Our target is a lactococcin 972 family bacteriocin, with this sequence: MNTKDGTQMNVKKVMAGVALTGALVTAGAGAANAWTQWPVEGGTWNYGYNAGVYSDYINSTCHGSSVYTDWGNSISVNTPPDKWANAWHTGNTWTHNSWYYRTC

We started from this antibody Fv, numbered sequentially along each chain: VH: EVQLVQSGAEVKKPGSSVKVSCKASGGTFSNYYISWVRQAPGQGLEWMGGIAPIAGTTNYAQKFQGRVTITADESTSTAYMELSSLRSEDTAVYYCARRLIDEGEWEVGFDSWGQGTLVTVSS VL: NFMLTQPHSVSESPGKTVTISCTRSSGKISSNYVYWYQQRPGSAPTTVIYRDDERPSGVPDRFSGSIDSSSNSASLTISGLKTEDEADYYCQSYLQPFTPIVFGGGTKLTVL

Every structure and every effect on binding here was predicted by a model, and none was measured.

The first mutant was light Q96G, in CDR-L3, where the glutamine had rested against target D56 and W84. The model rated it far more likely to bind than the starting design, and it became the current lead. The glycine itself only grazed target N86, but its surroundings changed. Light P97 now met target D56, light F98 reached target A51, and heavy W106 formed a backbone hydrogen bond with target I75, although heavy T57 lost its bond to target A51. Removing the side chain may have let the loop, and the antibody with it, settle more snugly.

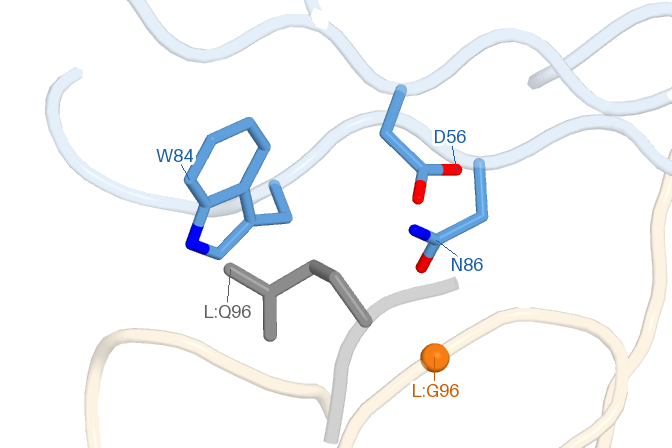
Light Q96G, with the old side chain in gray, the new residue in orange, and target D56, W84 and N86 in blue. In every panel, a dashed line is a polar contact in that particular model; the text counts only contacts that most of the models share.

Next came light S31L, in CDR-L1. The serine had held target W84 through a hydrogen bond between their backbones. Predicted binding became more likely, so the leucine was carried forward. It kept the bond and also laid its side chain against W84. A hydrophobic group suits the broad ring of a tryptophan, which probably explained the gain.

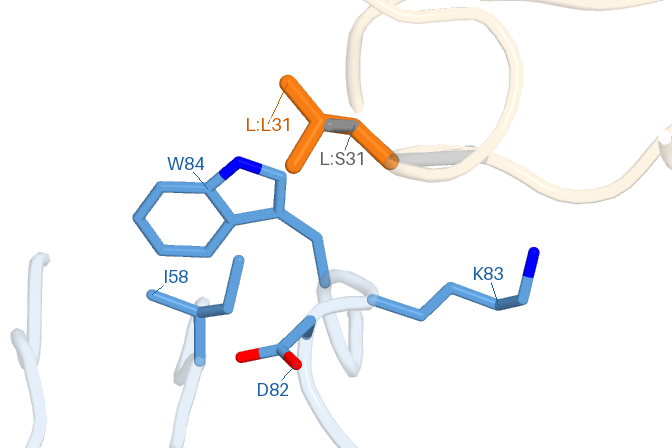
Light S31L beside target I58, D82, K83 and W84.

Light L31D then put an acid in place of that leucine on target W84. This mutant was far less likely to bind, by the model, and the leucine stayed. The aspartate still made the backbone bond and touched W84, while light Y33 lost contact with target V77. Presumably a carboxylate paid a price for shedding water against an aromatic ring, especially with target D82 nearby.

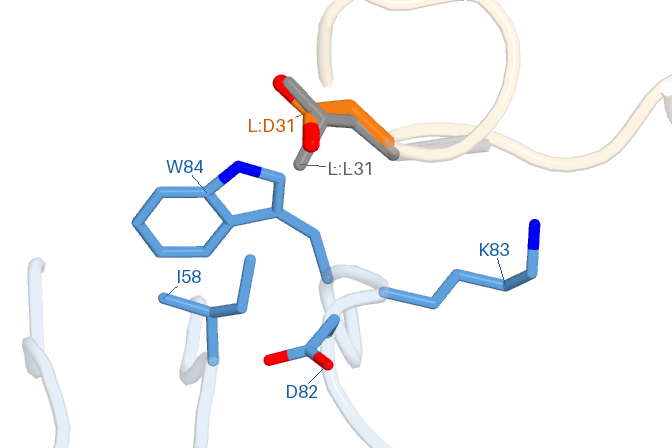
Light L31D with target I58, D82, K83 and W84.

In CDR-L2, light R51K exchanged one positive residue for another where the arginine had leaned on target V77. The modelled chance of binding fell sharply, and the mutation was dropped. Lysine hardly reached the valine. Since the charge was unchanged, the arginine's length and flat end seem to have been what mattered.

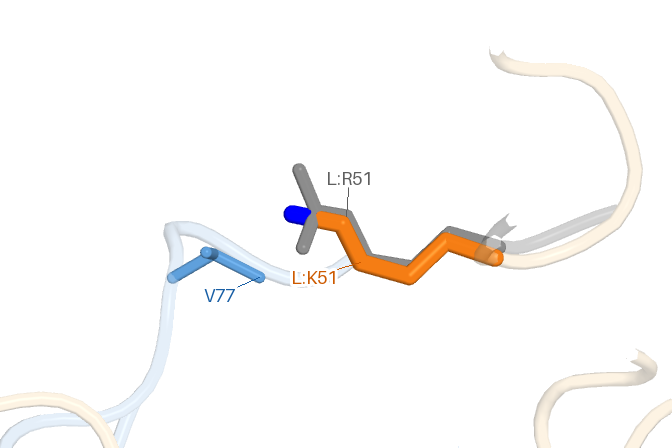
Light R51K next to target V77.

Back in CDR-L3, light P97E replaced a proline nestled among target D56, N86, A87 and W88. The model judged it less likely to bind than the current lead. The glutamate lay against target Y54, N86 and W88, but it also brought a negative charge close to D56. Repulsion may have added to the cost of losing the rigid proline ring.

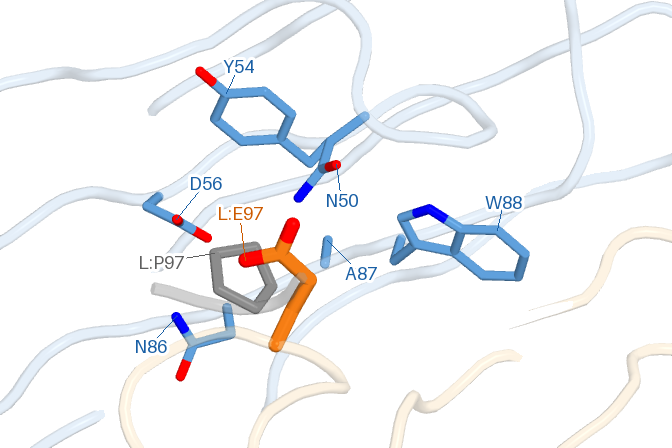
Light P97E among target N50, Y54, D56, N86, A87 and W88.

The next mutant combined light S30N and light R51Y. The serine's backbone had bonded to target K83, and the arginine had touched target V77. Together they lowered the predicted likelihood of binding, and neither was kept. The asparagine preserved the K83 bond and added one to the backbone of target D82, while the tyrosine still met V77. Elsewhere, heavy A55 reached target T90, and heavy I101 reached target W88 and H89. These added contacts did not explain the decline, and we could not assign it to either mutation.

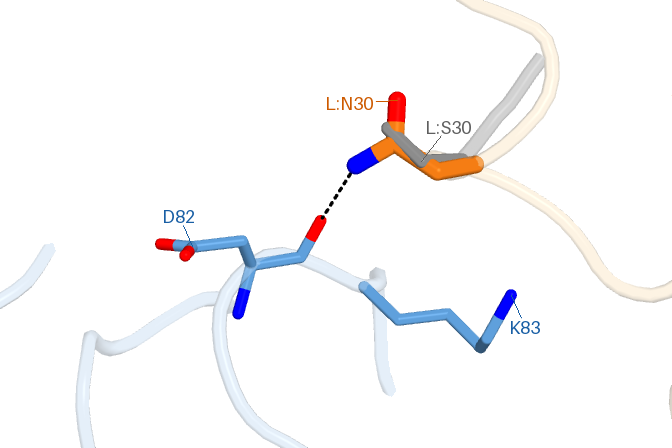
Light S30N beside target D82 and K83.

Light L31I and light P97S also came as a pair, changing the leucine on target W84 and the proline on target D56, N86, A87 and W88. In the model, binding became far less likely, so the current lead stood. Isoleucine retained the leucine's contacts, while serine traded the proline's packing for hydrogen bonding to D56. Heavy Y33 gained contact with target W88 and light Y94 bonded to target N86, but light F98 left target A51. Losing the proline was a plausible cause, though the isoleucine could have contributed.

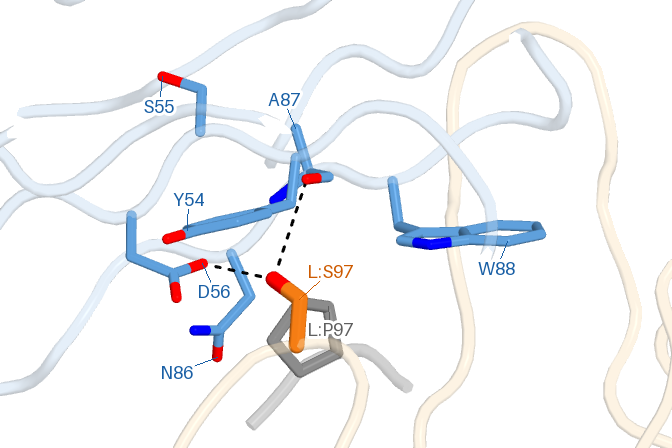
Light P97S with target Y54, D56, N86, A87 and W88.

Over in CDR-H2, heavy I54S put a small polar residue where isoleucine had touched target W71. The mutant came out about as likely to bind in the prediction, and it was not adopted. The serine hydrogen-bonded to target T90, and neighboring heavy A55 settled against the same threonine. These new contacts apparently made up for the lost hydrophobic one.

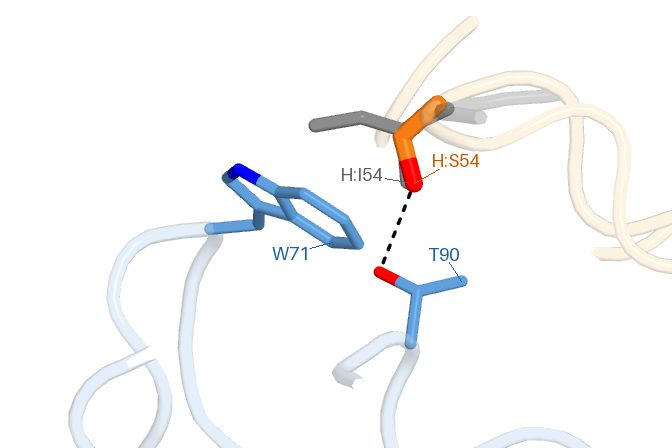
Heavy I54S near target W71 and T90.

In the same loop, heavy T57V changed a threonine lying against target A51 and W88. The computed chance of binding hardly moved, and the threonine remained. Valine kept both contacts and also touched target T90. The two side chains have nearly the same shape, which suggested that the hydroxyl contributed little here.

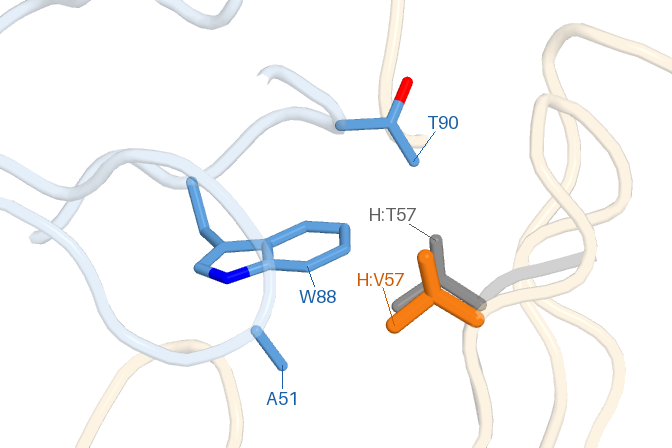
Heavy T57V with target A51, W88 and T90.

Light F98H altered a CDR-L3 phenylalanine that also sat on target A51 and W88. The model found this mutant far less likely to bind, and it was set aside. Histidine stayed on W88 but lost A51. Its smaller, more polar ring was probably a poor substitute for one that spanned both hydrophobic residues.

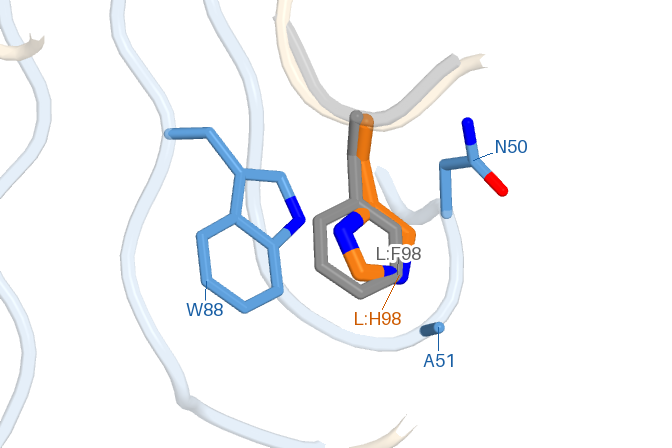
Light F98H beside target N50, A51 and W88.

Then heavy T57Q was paired with light N32Y. The threonine had contacted target A51 and W88, while the asparagine had only brushed target K83 and W84. Binding was predicted to be much less likely, and both mutations were discarded. The glutamine kept the old contacts, bonded to the backbone of A51 and reached target T90. The tyrosine lay on W84, with its backbone bonded to K83. Either larger residue might have been hard to accommodate, but the contacts themselves offered no explanation.

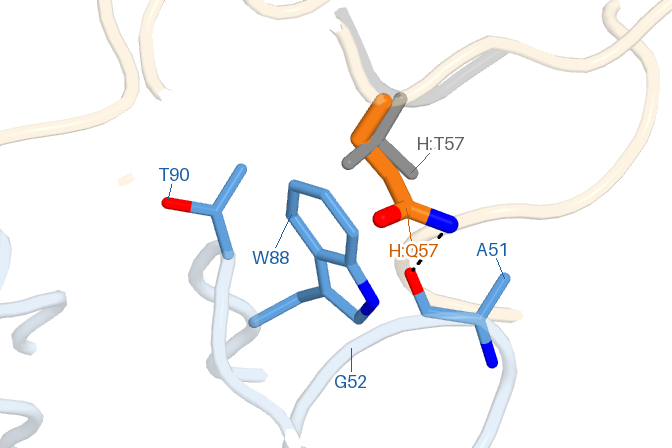
Heavy T57Q among target A51, G52, W88 and T90.

Heavy T57W, on its own, placed a tryptophan at that same spot against target A51 and W88. Compared with the current lead, its modelled likelihood of binding dropped steeply. The tryptophan held on to A51 but not W88. Although light N32 gained a backbone bond to target K83, heavy A52 came away from target W88, heavy I54 from target W71, and light F98 from target A51. Given that valine had been tolerated, the likely trouble was bulk prying this region apart.

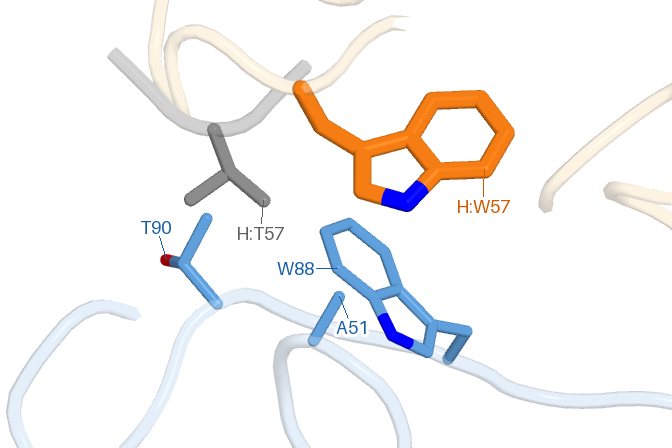
Heavy T57W with target A51, W88 and T90.

Light P97N brought a neutral amide to the proline's place among target D56, N86, A87 and W88. By the model, that left the antibody far less likely to bind, and the proline was retained. The asparagine made only glancing contact with target N50 and D56. Charge repulsion therefore could not be the whole story at this position. Every mutant lacking the proline had suffered, which pointed to its compact ring and its grip on the loop's shape.

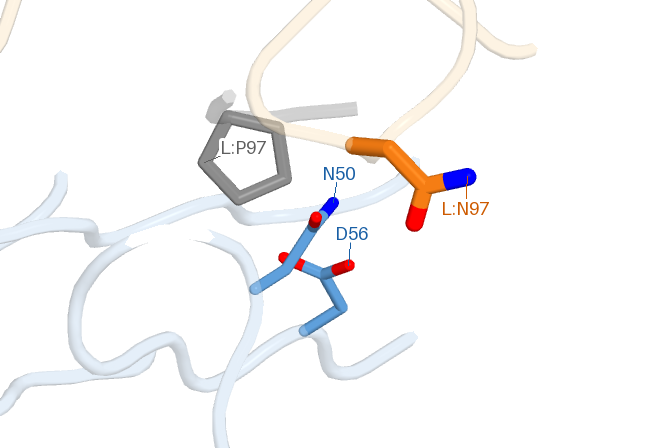
Light P97N near target N50 and D56, with the old binder laid onto the new pose.

Another mutant joined heavy E105L, in CDR-H3, with light Y33F, in CDR-L1. Both old residues had touched target V77, and the tyrosine had also lain along target K83. The model considered this pair more likely to bind, and it became the current lead. Leucine stayed on V77, phenylalanine added target P80 to the tyrosine's contacts, and the backbone of light N32 bonded to K83. Both mutations removed polar groups near a valine and a proline, which plausibly suited that patch, but neither was tested alone.

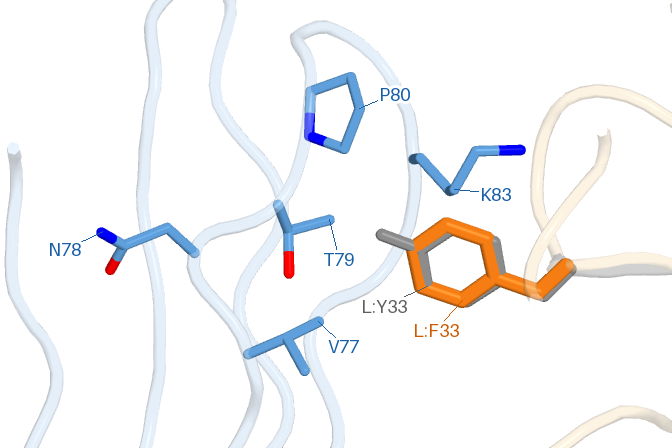
Light Y33F beside target V77, N78, T79, P80 and K83.

From there, heavy L105R and light N32P changed the new leucine on target V77 and the asparagine bonded to target K83. The predicted chance of binding plunged, and the current lead was unchanged. The model could not place this antibody on the target with any confidence, so there were no reliable contacts to read. A charge beside the valine could have been responsible, as could a proline constraining the CDR-L1 backbone.

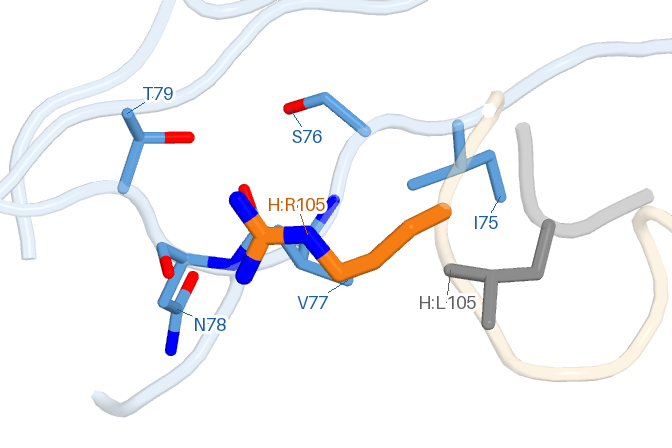
Heavy L105R near target I75, S76, V77, N78 and T79, with the mutant laid onto the earlier design's pose.

Heavy W106L replaced a CDR-H3 tryptophan that had covered target N86, A87 and W88 while bonding backbone to backbone with target I75. This made binding less likely in the model, so the tryptophan stayed. Leucine preserved the backbone bond, but its side chain reached only A87. Light P97 also gained target A87 and lost target D56. The smaller side chain seemed unable to cover the strand as the indole had.

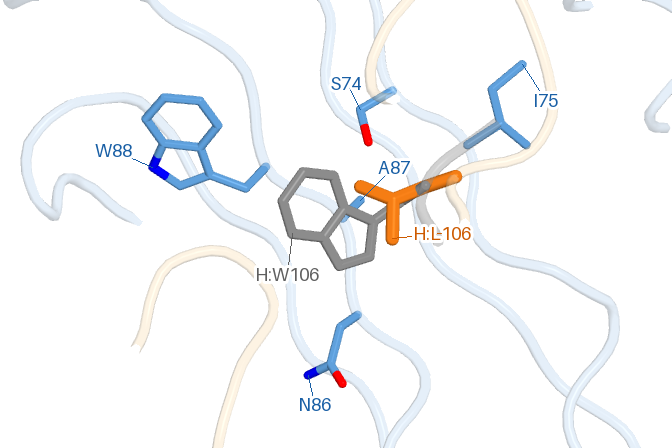
Heavy W106L among target S74, I75, N86, A87 and W88.

Nearby, heavy G104S added a side chain to a glycine whose backbone had paired with that of target I75. The model saw it as about equally likely to bind, and the glycine was kept. Serine maintained the pairing, touched I75 and hydrogen-bonded to target N73. There was evidently room for it, but the extra contacts brought no clear benefit.

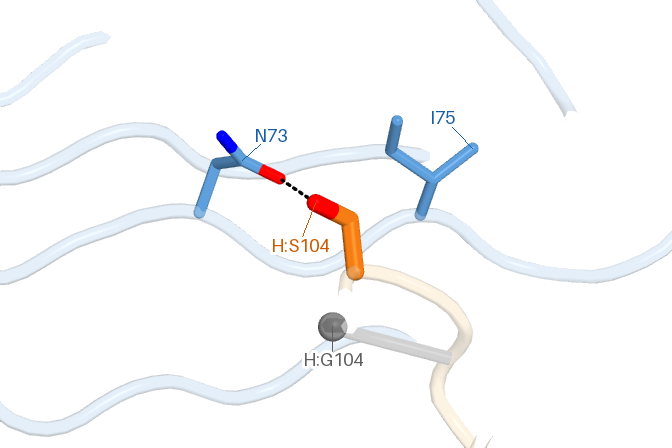
Heavy G104S next to target N73 and I75.

The best design overall thus carried light Q96G, light S31L, light Y33F and heavy E105L. The model was confident about its interface and rated it far more likely to bind than the starting antibody.

Here is its sequence: VH: EVQLVQSGAEVKKPGSSVKVSCKASGGTFSNYYISWVRQAPGQGLEWMGGIAPIAGTTNYAQKFQGRVTITADESTSTAYMELSSLRSEDTAVYYCARRLIDEGLWEVGFDSWGQGTLVTVSS VL: NFMLTQPHSVSESPGKTVTISCTRSSGKISLNFVYWYQQRPGSAPTTVIYRDDERPSGVPDRFSGSIDSSSNSASLTISGLKTEDEADYYCQSYLGPFTPIVFGGGTKLTVL

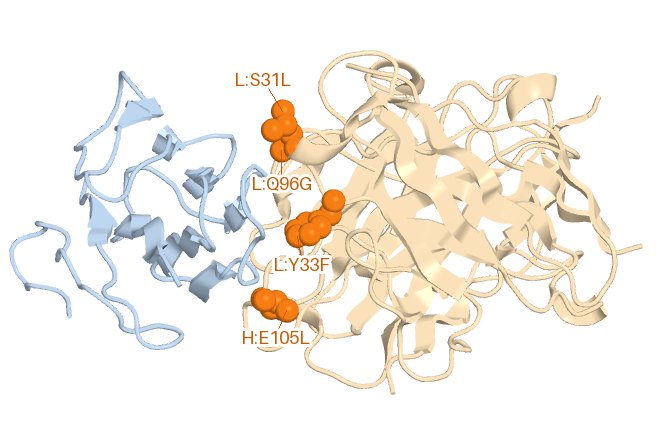
The whole final complex, with the target in pale blue, the binder in pale orange, and the side chains that differ from the start as orange spheres.

So what does this target want from a binder? The predictions favored rings over the target strand from N86 to W88: tryptophan at heavy 106, proline at light 97, and phenylalanine at light 98, which also bridged to target A51. Beside them, glycine was strongly preferred to glutamine at light 96. They favored leucine at light 31 against target W84 and, around target V77 and P80, arginine at light 51 along with the hydrophobic pair of heavy L105 and light F33. Backbone hydrogen bonds tied CDR-H3 to target I75 and CDR-L1 to target K83 and W84, and light D52 formed a salt bridge with K83, though its importance went untested.

The model tolerated serine at heavy 54 and heavy 104, and valine at heavy 57. It argued against acids at light 31 or light 97, great bulk at heavy 57, lysine at light 51, and smaller or more polar replacements for the central rings. Extra hydrogen bonds alone were a poor guide, and the predictions more often favored well-fitting hydrophobic side chains with the backbone pairing left intact.